# A nanobody against a RelE/ParE family toxin

The surface covered here is one face of a helix, together with the nearby N-terminal strand and loops, on a type II toxin-antitoxin system RelE/ParE family toxin from Hyphomicrobiales. The binder is a 118-residue nanobody. All structures and outcomes described are model predictions, untested by experiment.

Target sequence: MATEVVWSRLARTDLIDIYVNVGSHNPGAAERLYDRLEERAAQLALQPRMGPRRPDIRPSTRVLVEAPFLILYETIPDSDEEPVDEVEIIRVLDGRRDLTAFLDAVENPADG

Starting nanobody: QVQLQESGGGLVQAGGSLRLSCAGSGRSISTSFMAWFRQAPGKEREFVSSINAAGTRTVYRDSVKGRFTIARDNAANAVYLQMNSLKPEDTAVYYCAAVEKITLKAYWGQGTQVTVSS

In silico complex, binder last:
């Protein structure tokens, strides 16, 4: 059966923030970046395990690179052998800036 | 919904060529990410080649690069895999796959058998 790929609410927010930030300077670049990120997501629909595990982030996290961005995602089930029913894209982060902030937030969750 | 049907498989001697076709029906595949996979008996399905919707980016598995060529013809609602310099290791069932833009839903064809004899 086909694997479903879903964007988490936070990943959708990440995409909007990236699109707005890039697009404010160069709308054409924002469109091309969005297309490239969607193509990487399409690859995950066909090859859910193509991104290597990143246990330094979380044991369940896999990362696919679309420089300078990282697509953080998980497979369901989280295994190396079973058929994958779903890929959930958790975040889309700038690998040089946002990963440090993301890891800090995971260790020190903010309470409103 | 889209249905994918592969054709062009068969028996060929090593060094020979085959051209696989993947025809879409029910709706257009012109905006879809398209890929070919293959599966030999007792092995996992493996990636062979892909082409983006615009036809501007193609990717090949290292072992087929230079021998296989993926192309799309949106007017014919089809994708092709030209396979040259075939080797016995290329023997497999070849599957076409499409991924819709935006929804990211994947569709798979039924497969076509390619057998390369020495």
């Amino acid at each position: 059966m086909a694997t479903e790929v879903v964007w988490s609410r936070l990943a959708r927010t990440d995409l909007i923030d990236i699109y707005v930030n890039v697009g404010s300077h160069n709308p054409g670049a924002a469109e091309r970046l969005y297309d490239r990120l969607e193509e990487r997501a399409a690859q995950l629909a066909l090859q859910p395990r193509m991104g290597p595990r990143r246990p330094d982030i979380r044991p369940s996290t896999r990362v696919l690179v679309e420089a300078p961005f990282l697509i953080l995602y998980e497979t369901i089930p989280d295994s190396d052998e079973e058929p994958v029913d779903e890929v959930e894209i958790i975040r889309v982060l700038d690998g040089r800036r946002d990963l440090t902030a993301f890891l800090d937030a995971v260790e020190n969750p903010a309470d409103g | 919904q889209v249905q994918l049907q592969e054709s062009g498989g068969g028996l060929v001697q090593a060094g020979g060529s085959l051209r696989l076709s993947c025809a879409g029906s029910g709706r257009s595949i012109s905006t879809s990410f398209m890929a070919w996979f293959r599966q030999a008996p007792g092995k996992e399905r493996e990636f062979v080649s892909s082409i983006n919707a615009a036809g501007t980016r193609t990717v090949y598995r290292d072992s087929v690069k230079g021998r296989f060529t993926i192309a799309r013809d949106n007017a014919a609602n089809a994708v092709y895999l030209q396979m040259n310099s075939l080797k016995p290791e290329d023997t497999a069932v070849y599957y076409c796959a499409a991924v819709e833009k935006i929804t990211l839903k994947a569709y798979w064809g039924q497969g076509t058998q390619v057998t390369v004899s020495s």

Numbering runs sequentially along each chain rather than by an antibody scheme. Target residues are labelled as such; all others belong to the nanobody.

At the start, Phe33 in CDR1 and Ala97, Val99 and Leu104 in CDR3 lie against a largely nonpolar patch that includes target Val5, Ala42 and Leu46, with framework Phe37, Phe47 and Trp108 alongside. Asn52 and Arg57 in CDR2 meet target Glu39, and Lys101 in CDR3 pairs with target Asp35. Each mutant is built on, and compared with, the best design so far, called the template.

## Lys57, Asp97 and Asp99

With lysine in place of Arg57 and aspartate in place of both Ala97 and Val99, predicted affinity falls sharply. The model cannot dock the mutant reliably. Ala97 and Val99 pack against target Leu46, so burying carboxylates there is the likely cost, although the salt bridge from Arg57 to target Glu39 may also suffer.

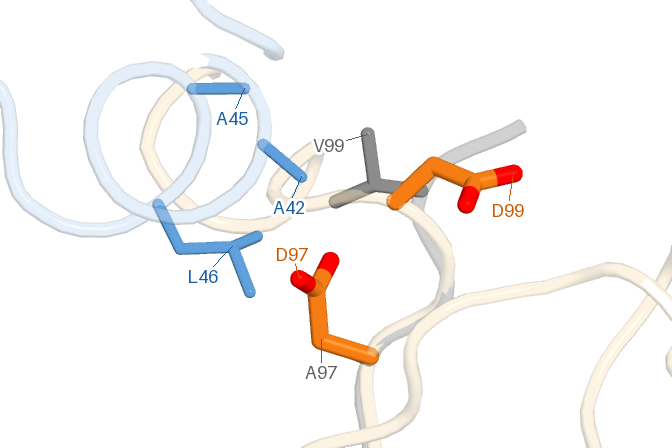
Aspartates 97 and 99 overlaid on the template's pose by target Ala42, Ala45 and Leu46, with old side chains gray, new ones orange and the target blue. In every panel, a dashed line is a polar contact in that particular model; only those that persist from model to model count as bonds in the text.

## Val97 and Leu102

Valine in place of Ala97 with leucine in place of Ile102, both in CDR3, is predicted to be neutral. Val97 still touches target Leu46. Leu102 makes a backbone hydrogen bond to target Glu38, which isoleucine only grazed. Arg57 gains a salt bridge to target Glu66 but approaches the like charge of target Arg36, so gains and losses may cancel. The template stays.

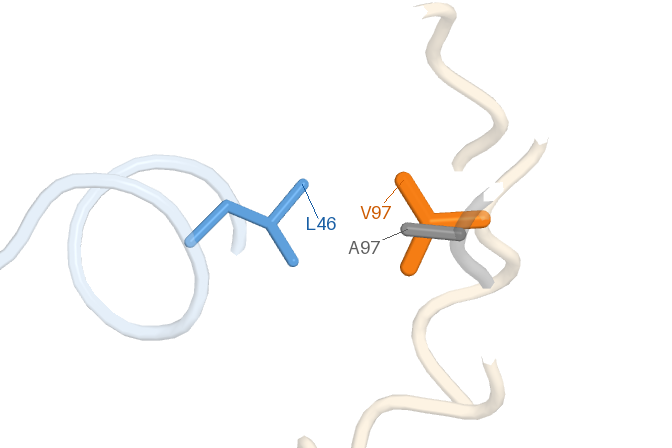
Valine in place of Ala97, by target Leu46.

## Asn33, Ile99 and Tyr102

Asparagine in place of Phe33, isoleucine in place of Val99 and tyrosine in place of Ile102 are together predicted to be strongly deleterious. No dependable complex emerges. The Phe33 ring spans target Ala42, Gln43 and Leu46, and a small polar amide would probably leave that surface poorly covered.

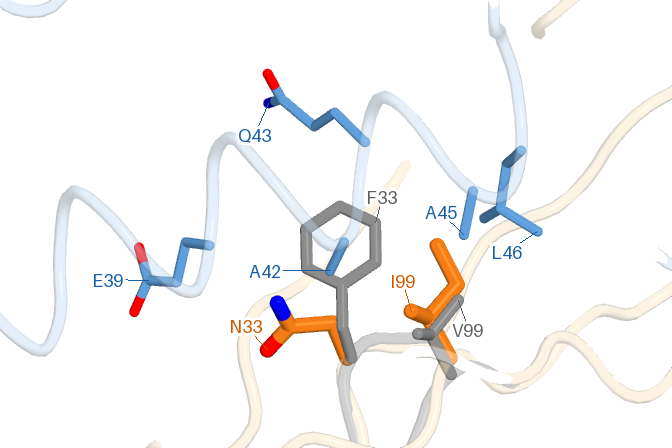
Asn33 and Ile99 overlaid on the template's pose, by target Ala42, Gln43 and Leu46.

## His101 and Tyr104

Predicted affinity holds steady with histidine in place of Lys101 and tyrosine in place of Leu104. His101 trades the salt bridge to target Asp35 for a hydrogen bond to target Glu38. Tyr104 keeps target Val5 and Ala41 but loses target Trp7 and Ala42. The pair is tolerated but not adopted.

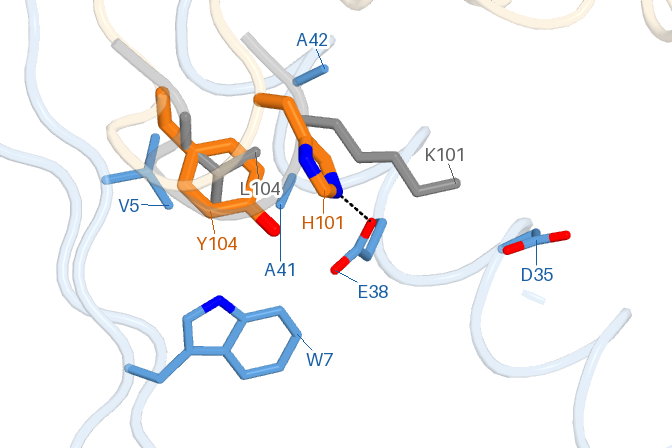
His101 and Tyr104, by target Val5, Trp7, Asp35 and Glu38.

## Ile97 and Tyr99

Isoleucine in place of Ala97 and tyrosine in place of Val99 bring a steep fall in predicted affinity. The binding mode becomes uncertain. Both original side chains are small and share target Leu46, so enlarging them together may overfill the space.

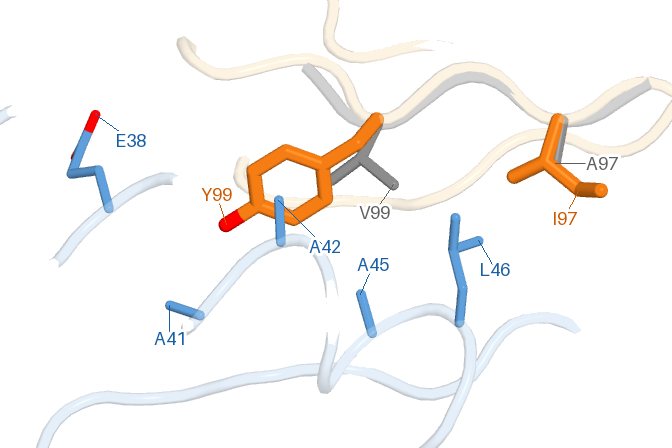
Ile97 and Tyr99 overlaid on the template's pose, by target Ala42, Ala45 and Leu46.

## Tyr99 and Lys102

Tyrosine in place of Val99, now with lysine in place of Ile102, leaves predicted affinity about level. Tyr99 keeps target Ala42 and Ala45 and reaches target Val5 instead of target Leu46, while Lys102 finds no lasting partner. Leu104 leaves target Ala41 and Ala42 and bonds backbone to backbone with target Val5. Since tyrosine can fit, the previous loss probably involves Ile97, alone or in combination. The template stays.

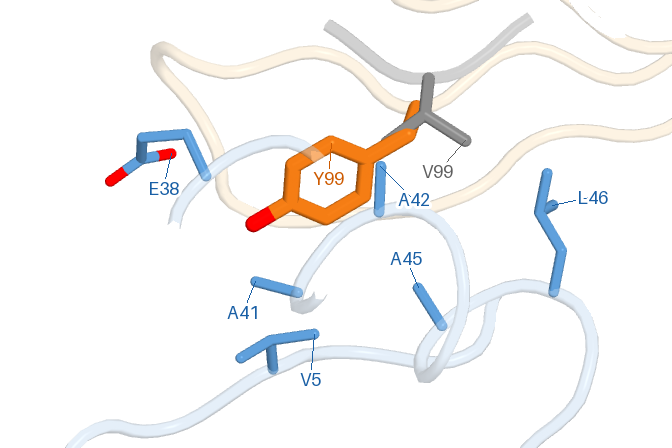
Tyrosine in place of Val99, by target Val5, Ala42, Ala45 and Leu46.

## Arg101 and Tyr102

With arginine in place of Lys101 and tyrosine in place of Ile102, predicted affinity rises. Lysine paired only with target Asp35, whereas arginine's broad guanidinium group also bridges to target Glu38, one helical turn away. Tyr102 adds a backbone hydrogen bond to that glutamate. The same bond appears in the neutral Leu102 mutant, which points toward arginine, though neither substitution is tested alone. This mutant becomes the template.

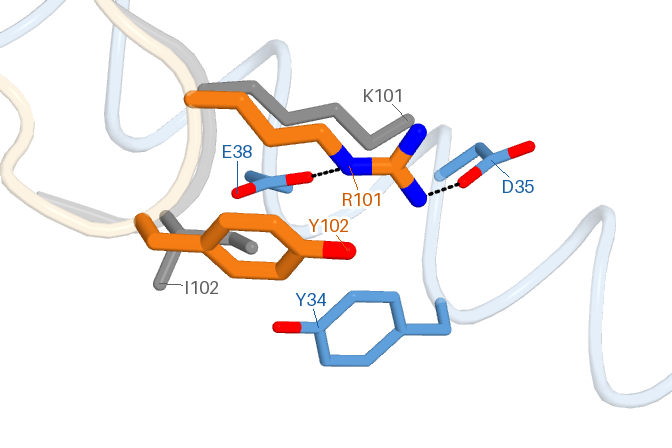
Arg101 and Tyr102, by target Tyr34, Asp35 and Glu38.

## Leu33 and Ala101

Leucine in place of Phe33 with alanine in place of Arg101 is predicted to be highly deleterious. The nanobody has no trustworthy placement. Alanine cannot form salt bridges with target Asp35 and Glu38, and leucine offers less surface than the ring to target Ala42 and Leu46. Either could account for the loss.

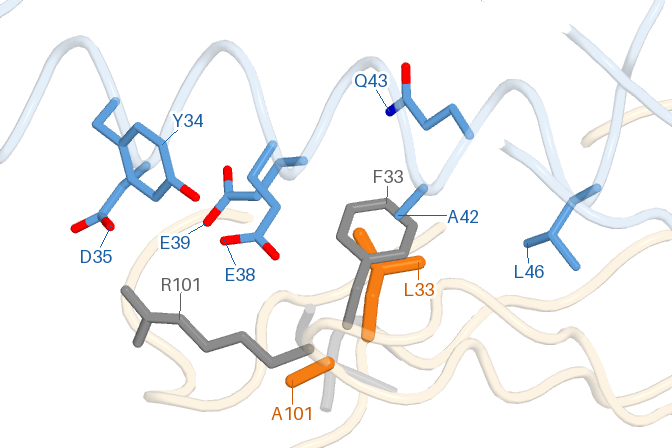
Leu33 and Ala101, by target Asp35, Glu38, Ala42 and Leu46.

## Met32, Val103 and Ser106

Methionine in place of Ser32, valine in place of Thr103 and serine in place of Ala106 are together predicted to be beneficial. Position 32 in CDR1 makes no steady contact either way, and position 103 in CDR3 still only brushes the target. Ser106, also in CDR3, turns a glancing contact into packing on target Ala45 and hydrogen bonds to the backbone of target Thr3. Leu104 gains a backbone bond to target Val5 and packs on target Trp7 and Glu38. A better-seated loop may explain the gain, and all three substitutions are carried forward.

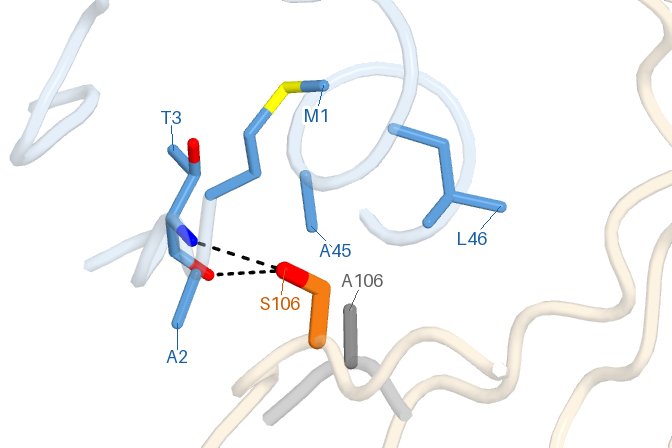
Serine in place of Ala106, by target Thr3 and Ala45.

## Leu33, Gln102 and Ala106

Predicted affinity falls far with leucine in place of Phe33, glutamine in place of Tyr102 and alanine in place of Ser106. No convincing complex forms. The hydroxyl near target Thr3 is gone, but earlier templates dock with Ala106, and position 102 accepts varied side chains. Suspicion therefore rests mainly on losing the Phe33 ring.

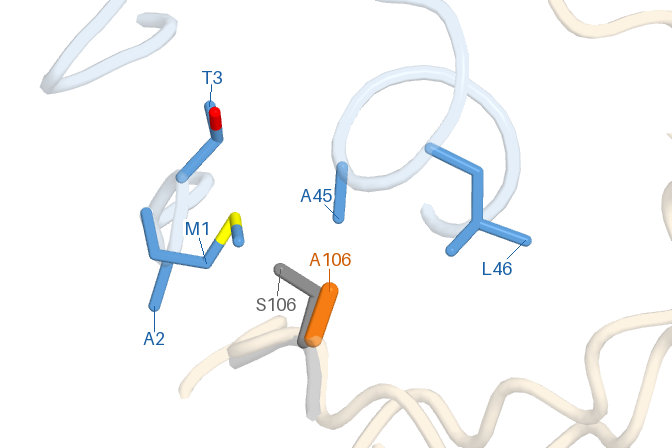
Alanine in place of Ser106, by target Thr3 and Ala45.

## Ile103 and Ile104

Isoleucine in place of both Val103 and Leu104 causes a large fall in predicted affinity. Ile103 makes no steady contact. Ile104 keeps target Val5 and touches target Ala41, but gives up target Trp7, Glu38 and Ala42, and Tyr102 loses its bond to target Glu38. Isoleucine branches closer to the backbone than leucine, which may shift the loop.

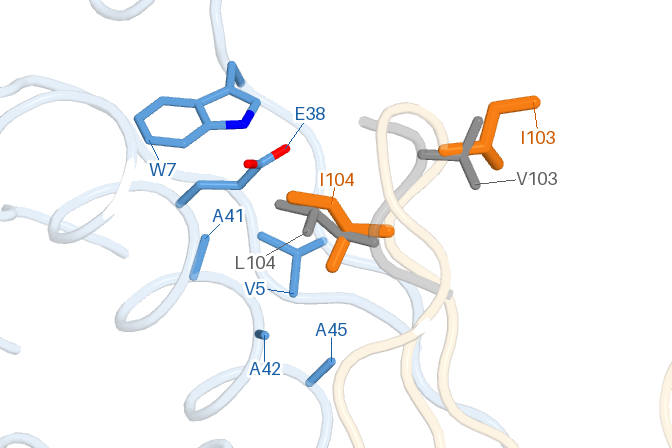
Ile103 and Ile104, by target Val5, Trp7, Glu38 and Ala42.

## Gly97 and Gln106

Glycine in place of Ala97 with glutamine in place of Ser106 is predicted to be severely deleterious. The model settles on no clear pose. Glycine removes the methyl group that meets target Leu46 and loosens the base of CDR3, while glutamine may be too long for the space by target Thr3 and Ala45.

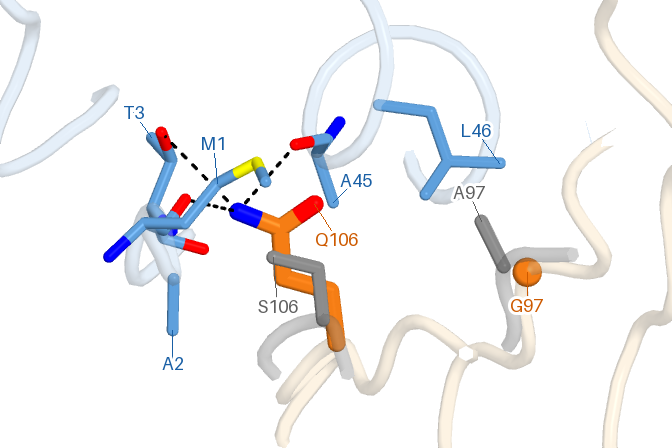
Gly97 and Gln106, by target Thr3, Ala45 and Leu46.

## Ser54 and Ser103

Serine in place of both Ala54 and Val103 raises predicted affinity. Position 54 in CDR2 has no steady contact before or after, and Ser103 merely skims target Val5, so direct contacts do not explain the gain. Elsewhere, Tyr102 now packs on target Tyr34, Leu104 on target Ala41 and Phe47 on target Gln47. The backbone bonds to target Thr3 and Val5 disappear, suggesting that they are dispensable. This mutant becomes the template.

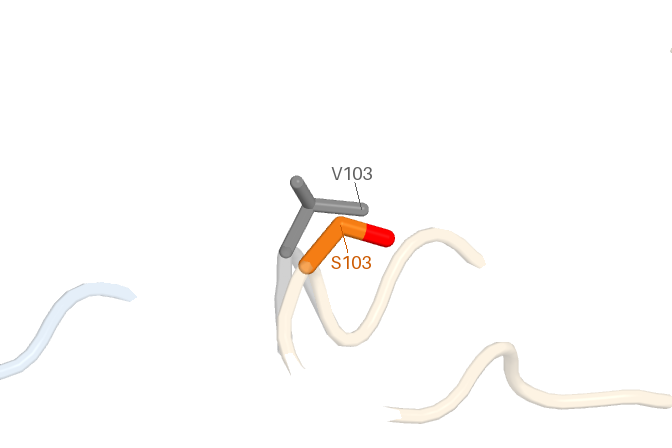
Serine in place of Val103, with no target residue near enough to draw.

## Ser99 and Asn101

With serine in place of Val99 and asparagine in place of Arg101, predicted affinity falls steeply. The docking is unreliable. Serine brings a hydroxyl to the nonpolar patch of target Ala42, Ala45 and Leu46, and asparagine lacks the charge and reach that suit target Asp35 and Glu38. Both plausibly contribute.

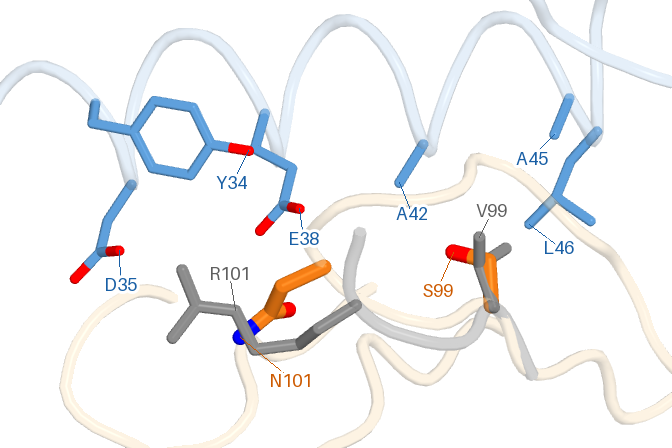
Ser99 and Asn101 overlaid on the template's pose, by target Asp35, Glu38, Ala42 and Leu46.

## Gly33 and Leu35

Glycine in place of Phe33 and leucine in place of Ala35, both in CDR1, are predicted to be strongly deleterious. No well-defined complex results. Glycine strips away the ring that covers the target helix. Ala35 only grazes target Leu46, and leucine there may crowd its neighbours rather than fill the gap.

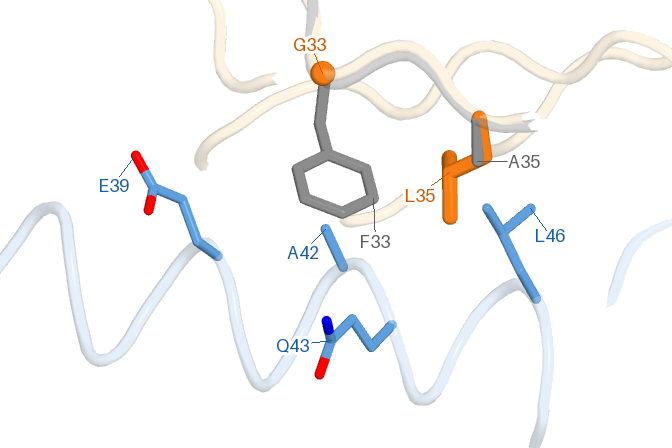
Gly33 and Leu35 overlaid on the template's pose, by target Ala42, Gln43 and Leu46.

## His52 and Arg104

Histidine in place of Asn52 with arginine in place of Leu104 lowers predicted affinity greatly. The nanobody's position is left in doubt. Arginine probably forces a charge among target Val5, Trp7, Ala41 and Ala42, and histidine may not reproduce the hydrogen bond from Asn52 to target Glu39.

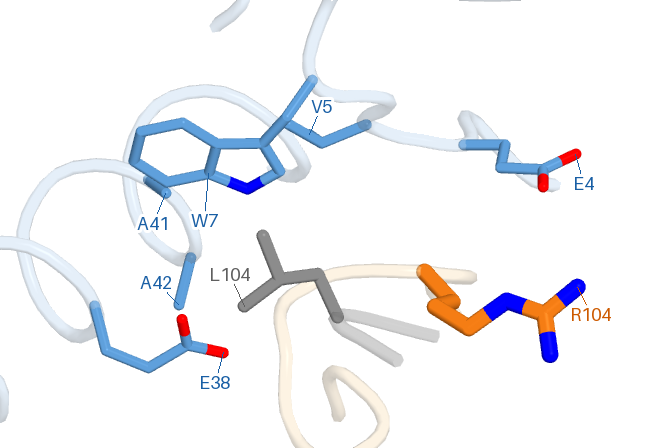
Arginine in place of Leu104, by target Val5, Trp7, Ala41 and Ala42.

## Ser57 and Phe104

Predicted affinity falls heavily with serine in place of Arg57 and phenylalanine in place of Leu104. Phe104 touches the same target residues as leucine, but Tyr102 loses its backbone bond to target Glu38. Ser57 offers target Glu39 only a hydrogen bond where arginine made a salt bridge. The missing charge is a likely cause, though the larger ring may also displace CDR3.

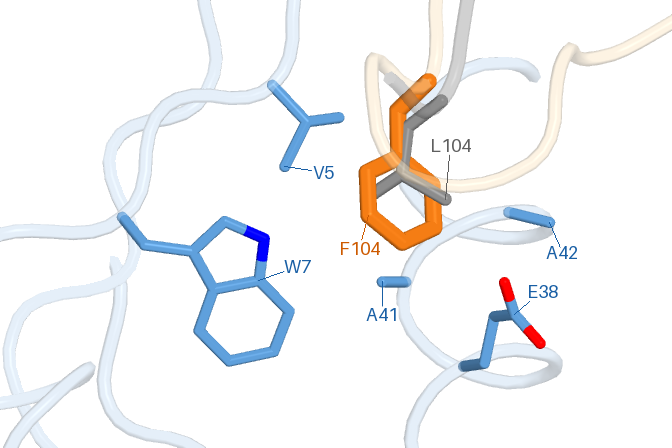
Phenylalanine in place of Leu104, by target Val5, Trp7, Glu38 and Ala42.

## Ile101 and Ile104

Isoleucine in place of both Arg101 and Leu104 is predicted to be very deleterious. The model finds no credible arrangement. Ile101 can offer target Asp35 and Glu38 neither charge nor hydrogen bonds, and Ile104 may again fit poorly between the target's strand and helix.

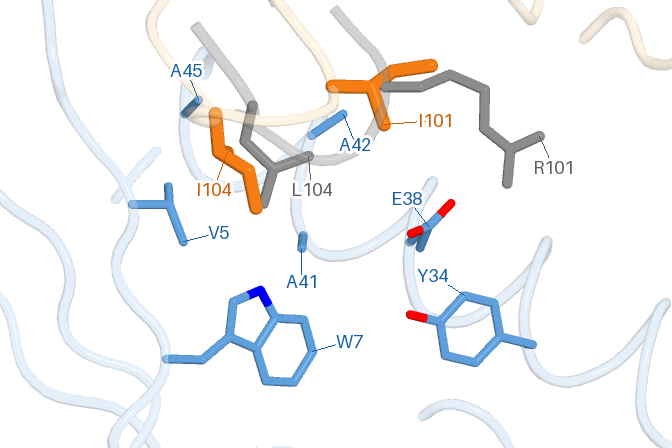
Ile101 and Ile104, by target Val5, Trp7, Tyr34 and Glu38.

## His33 and His101

Histidine in place of both Phe33 and Arg101 gives a large fall in predicted affinity. His33 retains target Ala42 but loses target Glu39, Gln43 and Leu46, so a smaller, polar ring seems a poor substitute. His101 hydrogen bonds to target Glu38 without arginine's salt bridges. It was tolerated earlier, but against lysine, so both substitutions may cost something here.

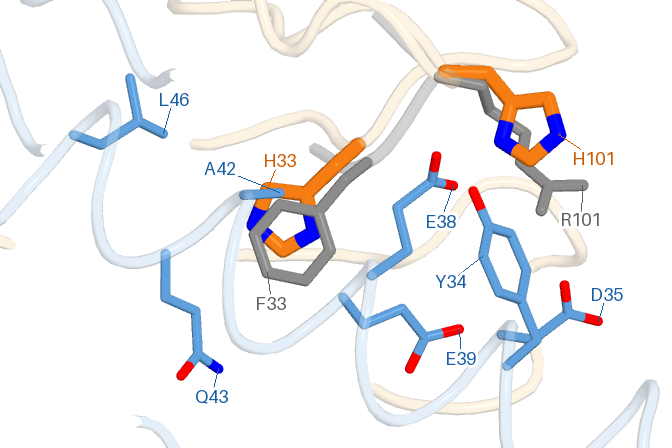
His33 and His101, by target Asp35, Glu38, Ala42 and Leu46.

## The final design

The best design carries Met32, Ser54, Arg101, Tyr102, Ser103 and Ser106. Its predicted affinity is far above that of the starting nanobody, and its interface is modelled with confidence.

Final sequence: QVQLQESGGGLVQAGGSLRLSCAGSGRSISTMFMAWFRQAPGKEREFVSSINASGTRTVYRDSVKGRFTIARDNAANAVYLQMNSLKPEDTAVYYCAAVERYSLKSYWGQGTQVTVSS

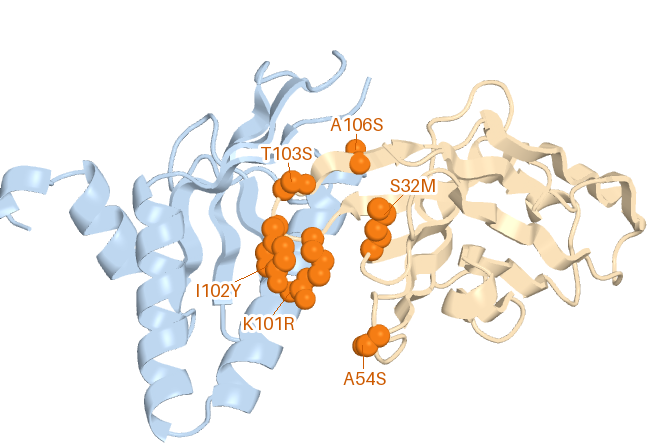
The final complex, with the target pale blue, the nanobody pale orange and side chains that differ from the start as orange spheres.

## What this target wants from a binder

The predictions favor nonpolar packing beside charge complementarity, though every mutant combines substitutions and single-position preferences remain inferences. Over target Ala42, Ala45 and Leu46, they favor phenylalanine at 33, a small nonpolar residue at 97 and valine at 99, supported by framework Phe37 and Trp108. Leucine at 104 suits the space between target Val5, Trp7 and the helix.

Along the acidic edge, they favor arginine at 101 for target Asp35 and Glu38, and Asn52 with Arg57 for target Glu39. Tyr102 can rest on target Tyr34. Serines at 103 and 106 accompany gains, perhaps by shaping CDR3.

The models argue against smaller or polar replacements for Phe33, charges or small polar groups in the nonpolar patch, enlarging 97 and 99 together, isoleucine at 104, and giving up the arginines that face the target's carboxylates.